The target is the enamine deaminase RidA from Erythrobacteraceae, a member of the YjgF/YER057c/UK114 family. Its site centres on one face of a helix and the loop that follows, bordered by a second helix and the C-terminal tail.

Target sequence: MIGLARRKYRNLVPALLAGWLVALPNASSAQEGRHTIMPDDAAALEFQTAVGFSDAVIVDGMIYLSGVVAVPQEGETTMAPAFTRAFDRLAITLARAGAGWEDVVEFNTFHMDLGGQLDEFVEVKNRYIKAPFPAWTALGISSLYEPAGLVEIKITAKKPPE

Starting design, a 90-residue minibinder: MKIVRIEGNVVILEDDNGNEYIAYLEADFLDDDLKVEKIDDYYRVTTSDGSVLVVAKILDKTPLTSPFGEKLSDEDVEKIAERIIRLIDR

Computed backbone of the complex, before any changes:
């Protein structure tokens, strides 16, 4: 039963291979090319993981944010508070991506009542989005996932690499 | 509240309980009267002409790396952040 001793010496070489850490280009390298922003809140993280979407995706200097729905709260008599909260949520995600409103290149808005909303929406929007202005498309739609939603706001930002 | 880190226009702040906050600062906030409003889990900062930024709480830190360029010097970021901190700490 001497073949066991020869296998033992042969197997010492695999220990060197196990100790030989191949410096694989790791997920921290450029091969990843994609980063996501997920919510910090544990319940929101669990929900978005189960449904399958991120707050933002960052790739090649582009920042793609998921749409945020402006939802009024009970007792509110104007739309501005709901619009403001939606813009605040987008601003938070921008900041977490290391960006600000000055980096937004395009936004799209999907309104349940475009004609009735637009003047008040523009007033709130102008508190966040300043010149030079991003591209904007505003559309009327028939429904949002949240039945009480007023508008969904979708933004895209970009910063060149330093 | 105190400044923990500055990276370009981004500042990381920490309160006395060890909670961290993030903000992206813009030049509009450098030479204006600022108003700070607490909104549940974040702060809204407004200039006199109505420009807005947010100071957001970070529950888990390790934001993805951002290679974006700077628009403000570290001195100007620190100046704005210290003013915001004084208004928050009131």
């Amino acid at each position: 039963m001497i073949g066991l001793a020869r296998r033992k010496y042969r197997n010492l070489v695999p220990a060197l291979l196990a100790g030989w850490l191949v410096a694989l280009p790791n997920a921290s390298s450029a091969q990843e090319g994609r980063h996501t922003i997920m919510p910090d809140d544990a319940a929101a993280l669990e929900f978005q993981t189960a449904v399958g979407f991120s707050d933002a995706v960052i790739v090649d200097g582009m920042i793609y944010l998921s749409g945020v729905v402006a939802v009024p709260q009970e007792g509110e008599t104007t739309m501005a508070p709901a619009f403001t909260r939606a813009f605040d949520r987008l601003a938070i995600t921008l900041a977490r991506a290391g960006a600000g409103w000055e980096d937004v290149v395009e936004f799209n808005t999907f309104h349940m009542d475009l004609g009735g909303q637009l003047d008040e929406f523009v007033e709130v929007k102008n508190r966040y989005i300043k010149a030079p202005f991003p591209a904007w498309t505003a559309l009327g739609i028939s429904s949002l996932y949240e039945p009480a939603g007023l508008v969904e706001i979708k933004i895209t930002a970009k910063k060149p690499p330093e | 509240m105190k400044i923990v880190r500055i990276e370009g226009n981004v500042v990381i702040l920490e309160d006395d309980n060890g909670n961290e906050y993030i903000a992206y600062l813009e030049a509009d906030f450098l030479d204006d009267d600022l108003k700070v409003e607490k909104i549940d889990d974040y702060y809204r900062v407004t200039t006199s002409d109505g420009s807005v930024l947010v100071v957001a709480k970070i529950l888990d830190k390790t934001p993805l790396t951002s290679p974006f360029g700077e628009k403000l010097s570290d001195e100007d970021v620190e100046k704005i952040a210290e003013r915001i901190i004084r208004l928050i700490d009131r």

All structures and outcomes here come from a prediction model, and real binding may differ.

At the outset, the binder's strands cover the target helix from D88 to R96 and the loop at G98–G100, while a long binder loop passes the target's D40, H35 and K159. Each step makes replacements in the reference, the best design so far, and is judged against it.

We begin with S66E, at a loop serine that only grazes the target's A97 and G98. Predicted affinity is essentially unchanged, so the starting design remains the reference. The glutamate just reaches the target's K159, without forming a salt bridge.

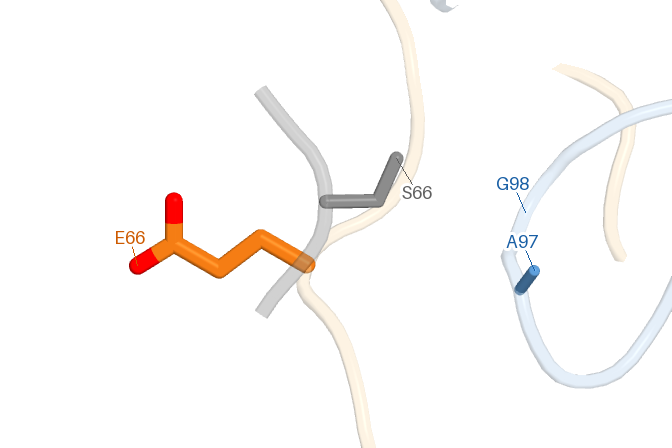
S66E near the target's A97 and G98, with the old side chain gray, the new one orange and target residues blue. In every panel, a dashed line is a polar contact in that particular model; the discussion ignores those that don't recur across predictions.

T65S alters the neighbouring threonine, which has no consistent contact with the target. Predicted affinity increases, and this design becomes the reference. The serine brushes the target's I58 and R96–G98, and the binder's K71 gains a salt bridge to the target's D103. Dropping the branching methyl may let the loop settle differently.

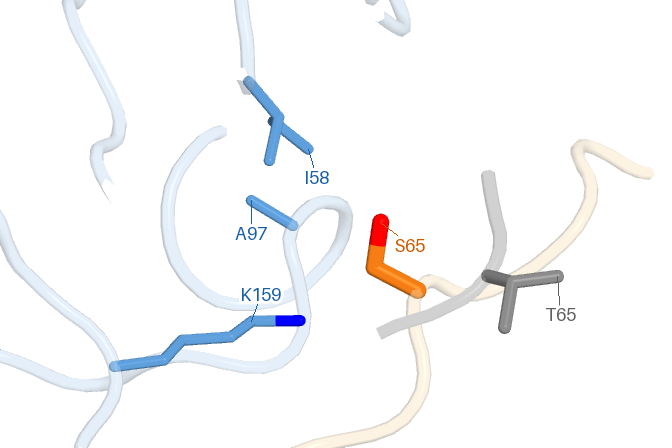
T65S with the target's I58, A97 and K159.

Y42L+P67I changes a strand tyrosine that hydrogen-bonds to the target's D88 and packs against D88 and I92, along with a loop proline lightly touching the target's K159 and E162. The pair is predicted to weaken binding and is dropped. The model cannot place this variant reliably. Leucine lacks both ring and hydroxyl, but losing the proline could also unsettle the loop.

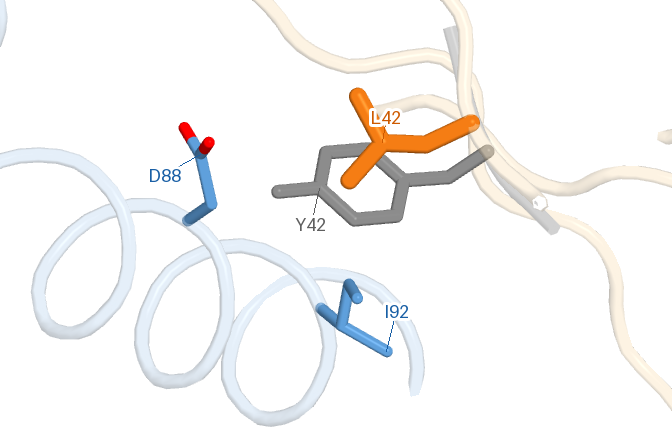
Y42L beside the target's D88 and I92.

Next is R44T+G50A. The strand arginine forms a salt bridge with the target's D88 and rests on T84, while the glycine skims the target's R127. Predicted affinity decreases sharply, and the reference stands. No dependable pose emerges. Threonine is short and uncharged, though this step cannot separate its effect from the alanine's.

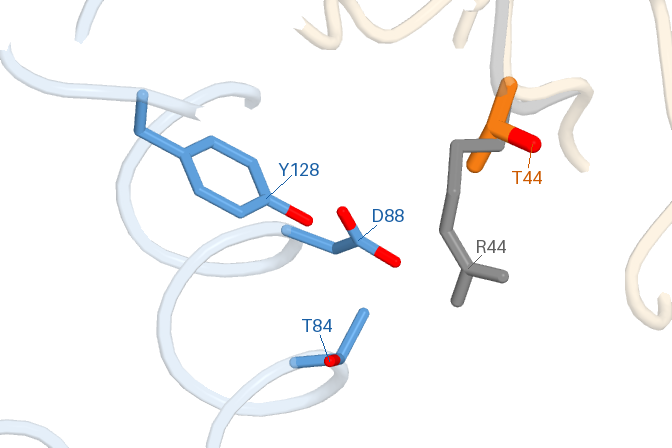
R44T laid onto the earlier pose, with the target's T84, D88 and Y128.

R44A changes that arginine, the partner of the target's D88 and T84, by itself. This is predicted to weaken binding greatly and is not kept. The pose is again uncertain. Losing the arginine is thus enough for a large penalty, probably because its salt bridge helps position the binder.

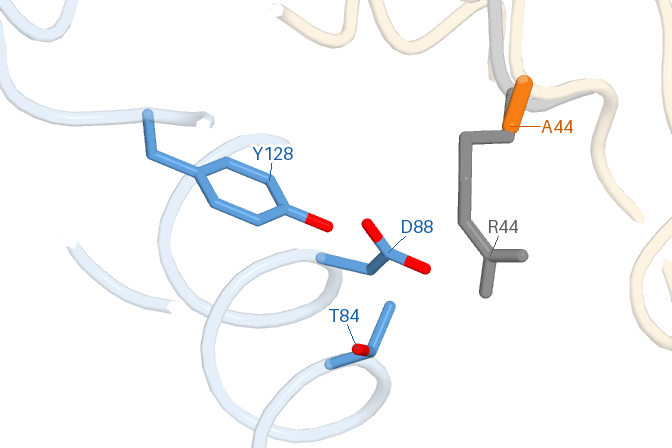
R44A superposed on the earlier pose, near the target's T84, D88 and Y128.

F68I replaces a loop phenylalanine lying against the target's G61 and K159–P161. Predicted affinity holds about level, and the reference stays. Isoleucine retains only the contact with P161, suggesting that the ring's wider packing contributes little on balance.

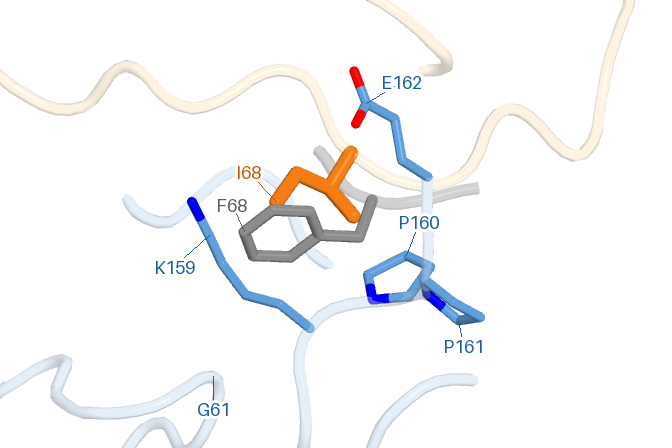
F68I with the target's G61 and K159–E162.

R44W puts a large aromatic group where the arginine meets the target's T84 and D88. The result is a steep decrease in predicted affinity, so it is discarded. Here too the binder has no well-defined placement. Small, polar and bulky substitutes have fared alike, which points to a need for arginine's charge and reach.

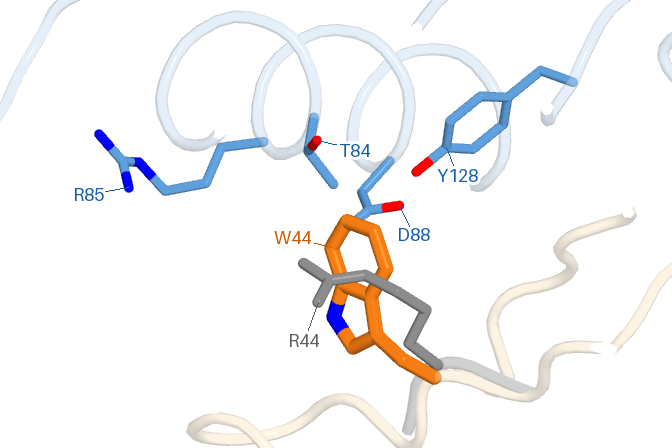
R44W placed on the earlier pose, with the target's T84, R85, D88 and Y128.

Y24D concerns a strand tyrosine that covers the target's A95, G98–G100 and E102 and hydrogen-bonds to E102. It is predicted to weaken binding and is set aside. The aspartate touches A99 and G100 and bonds to the G100 backbone, but sits close to the acidic E102 and D103. The binder shifts, and its V10, I22 and L59 lose contacts. Charge repulsion and the missing ring probably both matter.

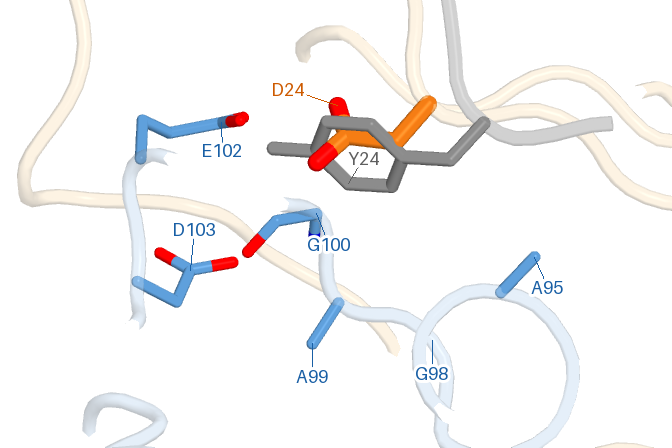
Y24D with the target's A95, G98–G100, E102 and D103.

In S51Y+K57E, the strand serine is hydrogen-bonded to the target's K130 and the lysine scarcely meets the target's D40. Predicted affinity hardly moves, and neither is retained. The tyrosine packs against K130, which gains salt bridges from the binder's E26 and D28. However, E57 has no stable partner, and the binder's D60 approaches the like-charged D40, so gains and losses may cancel.

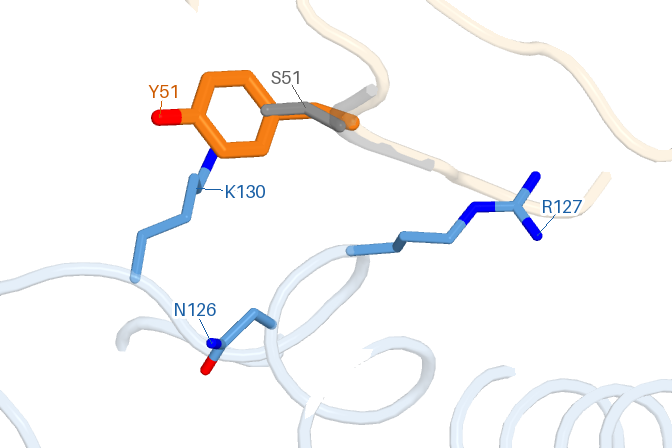
S51Y with the target's N126, R127 and K130.

S66E+F68S changes a serine now grazing the target's K159 and the phenylalanine on the target's G61 and K159–P161. Together they are predicted to strengthen binding, giving a new reference. E66 makes a backbone hydrogen bond to K159, and S68 touches P160. Removing the ring may let the loop approach the tail, but F68S is never tried alone, and S66E made little difference in an earlier background.

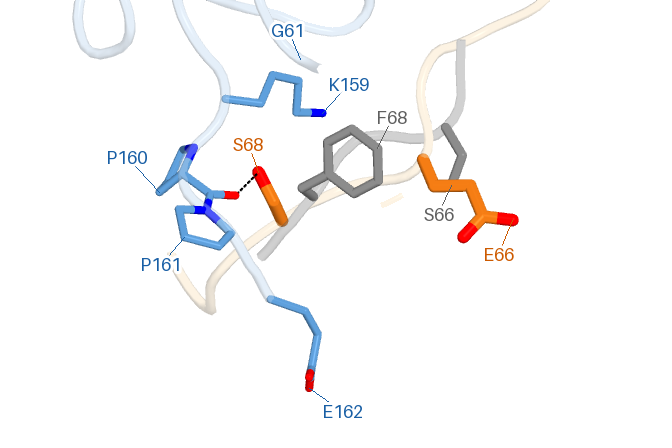
S66E+F68S with the target's G61 and K159–E162.

T62Y+P67W puts aromatics at two loop positions in slight contact with the target's R96 and K159, respectively. Predicted affinity decreases, and the pair is left behind. Y62 packs along the target's H35–I37 and bonds to the T36 backbone, while W67 lies on K159 and P160. Yet the E66–K159 bond and K71–D103 salt bridge disappear, so the added bulk may displace more useful interactions.

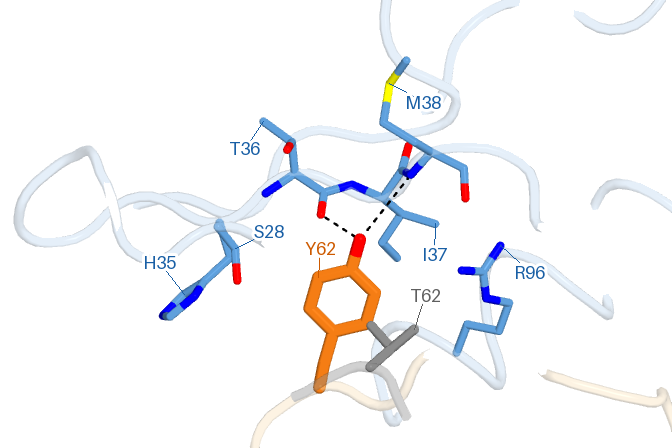
T62Y with the target's S28, H35–M38 and R96.

L59F enlarges a loop leucine that packs on the target's D40 and bonds to it through the backbone. Binding is predicted to weaken, so leucine stays. Phenylalanine keeps both interactions, but the binder's D41 loses its salt bridge to the target's R89, perhaps an indirect cost of accommodating the ring.

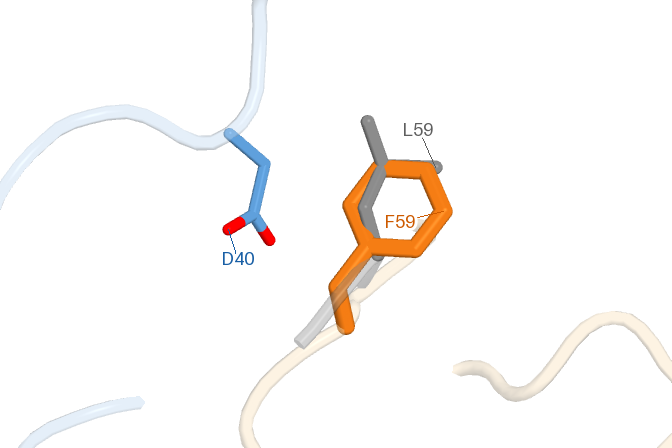
L59F beside the target's D40.

K61N+T62V alters a loop lysine with no lasting target contact and the threonine that brushes the target's R96. Predicted affinity increases, and both are carried forward. V62 packs against R96, while N61 remains unengaged. The pose shifts: the binder's K57 gains a backbone bond to R96 and P63 meets the target's H35. In exchange, the Y24–A95 and R44–T84 packing and L59's backbone bond are lost, and the binder's D41 nears the acidic D40. Valine may suit the aliphatic stem of R96, although neither replacement is isolated.

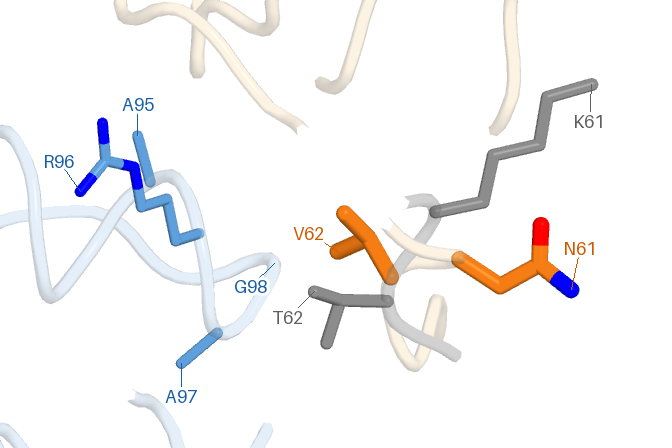
K61N+T62V with the target's A95–G98, the old binder laid onto the new pose.

V10T+A56V changes two strand residues, which rest on the target's G98 and I92, respectively. Predicted affinity is about the same, leaving the reference in place. V56 spreads over I92, A95 and R96, but T10 loses its contact, and the binder's Y24, V54 and P63 each give up some packing. These effects plausibly offset each other.

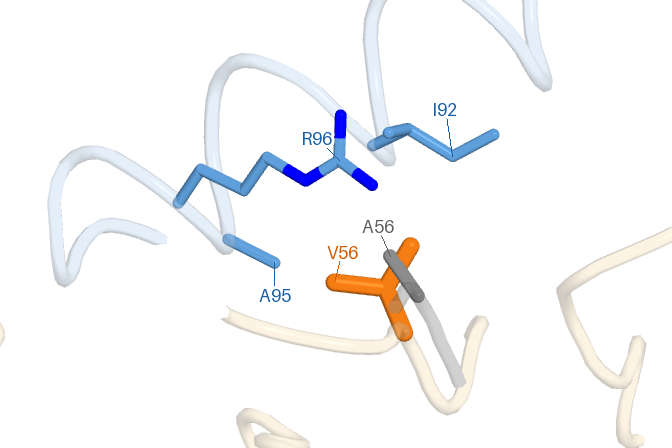
A56V with the target's I92, A95 and R96.

I22V shortens a strand isoleucine now resting on the target's A95. This is predicted to strengthen binding and becomes the reference. Valine touches both A95 and R96. The binder's E26 and P63 gain packing on the target's E102 and A97, while V62 leaves R96. The smaller side chain may let the sheet seat more snugly on the helix.

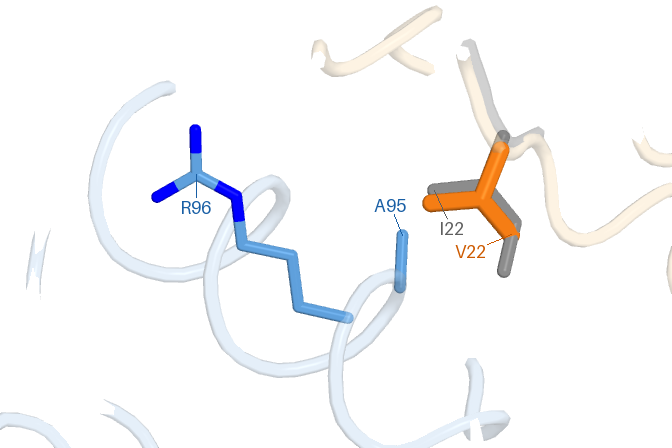
I22V against the target's A95 and R96.

Y42F+S68D removes the tyrosine hydroxyl bonded to the target's D88 and replaces a serine that now packs on the target's E102 and D103, bonding to D103 through backbone and side chain. Predicted affinity decreases substantially, and neither is adopted. F42 still packs on D88 and I92 without the hydrogen bond, and D68 barely reaches its neighbours. Either the lost hydroxyl or an acid facing acids could be responsible.

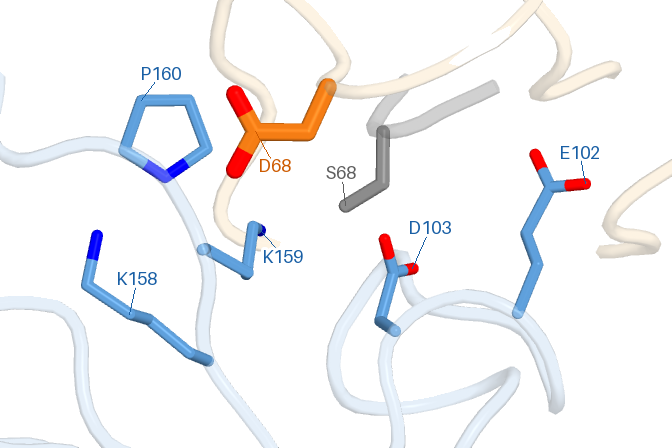
S68D with the target's E102, D103 and K158–P160.

The best design overall carries I22V+K61N+T62V+T65S+S66E+F68S. Its predicted affinity is far higher than the starting design's, and its interface is modelled with confidence.

Final design: MKIVRIEGNVVILEDDNGNEYVAYLEADFLDDDLKVEKIDDYYRVTTSDGSVLVVAKILDNVPLSEPSGEKLSDEDVEKIAERIIRLIDR

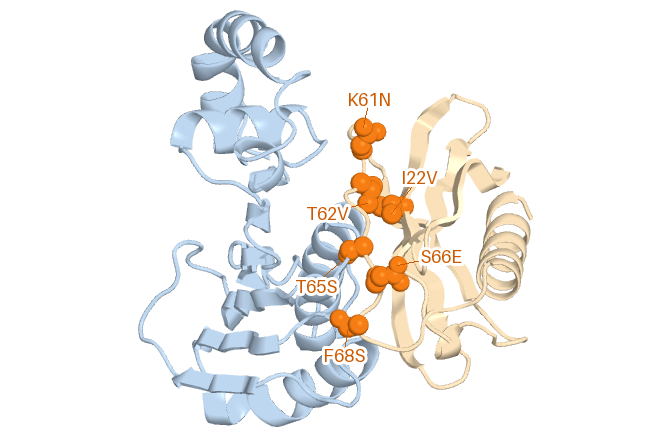
The final complex, with the target pale blue, the binder pale orange and the changed side chains as orange spheres.

The predictions favor a binder that meets the target's D88 with arginine at position 44. They also support a hydrogen-bonding tyrosine at 42, though it was only changed alongside other residues. Compact hydrophobic side chains at 22, 54 and 56 suit the helix face from A91 to R96, and tyrosine at 24 suits the G98–G100 loop and E102. In the binder's long loop, the favored design keeps leucine at 59 and has small serines at 65 and 68, facing the target's K159 and D103. Avoid removing R44, adding acids at 24 or probably 68 beside the target's E102 and D103, and crowding the loop with new aromatics, whose extra bulk brought no predicted benefit.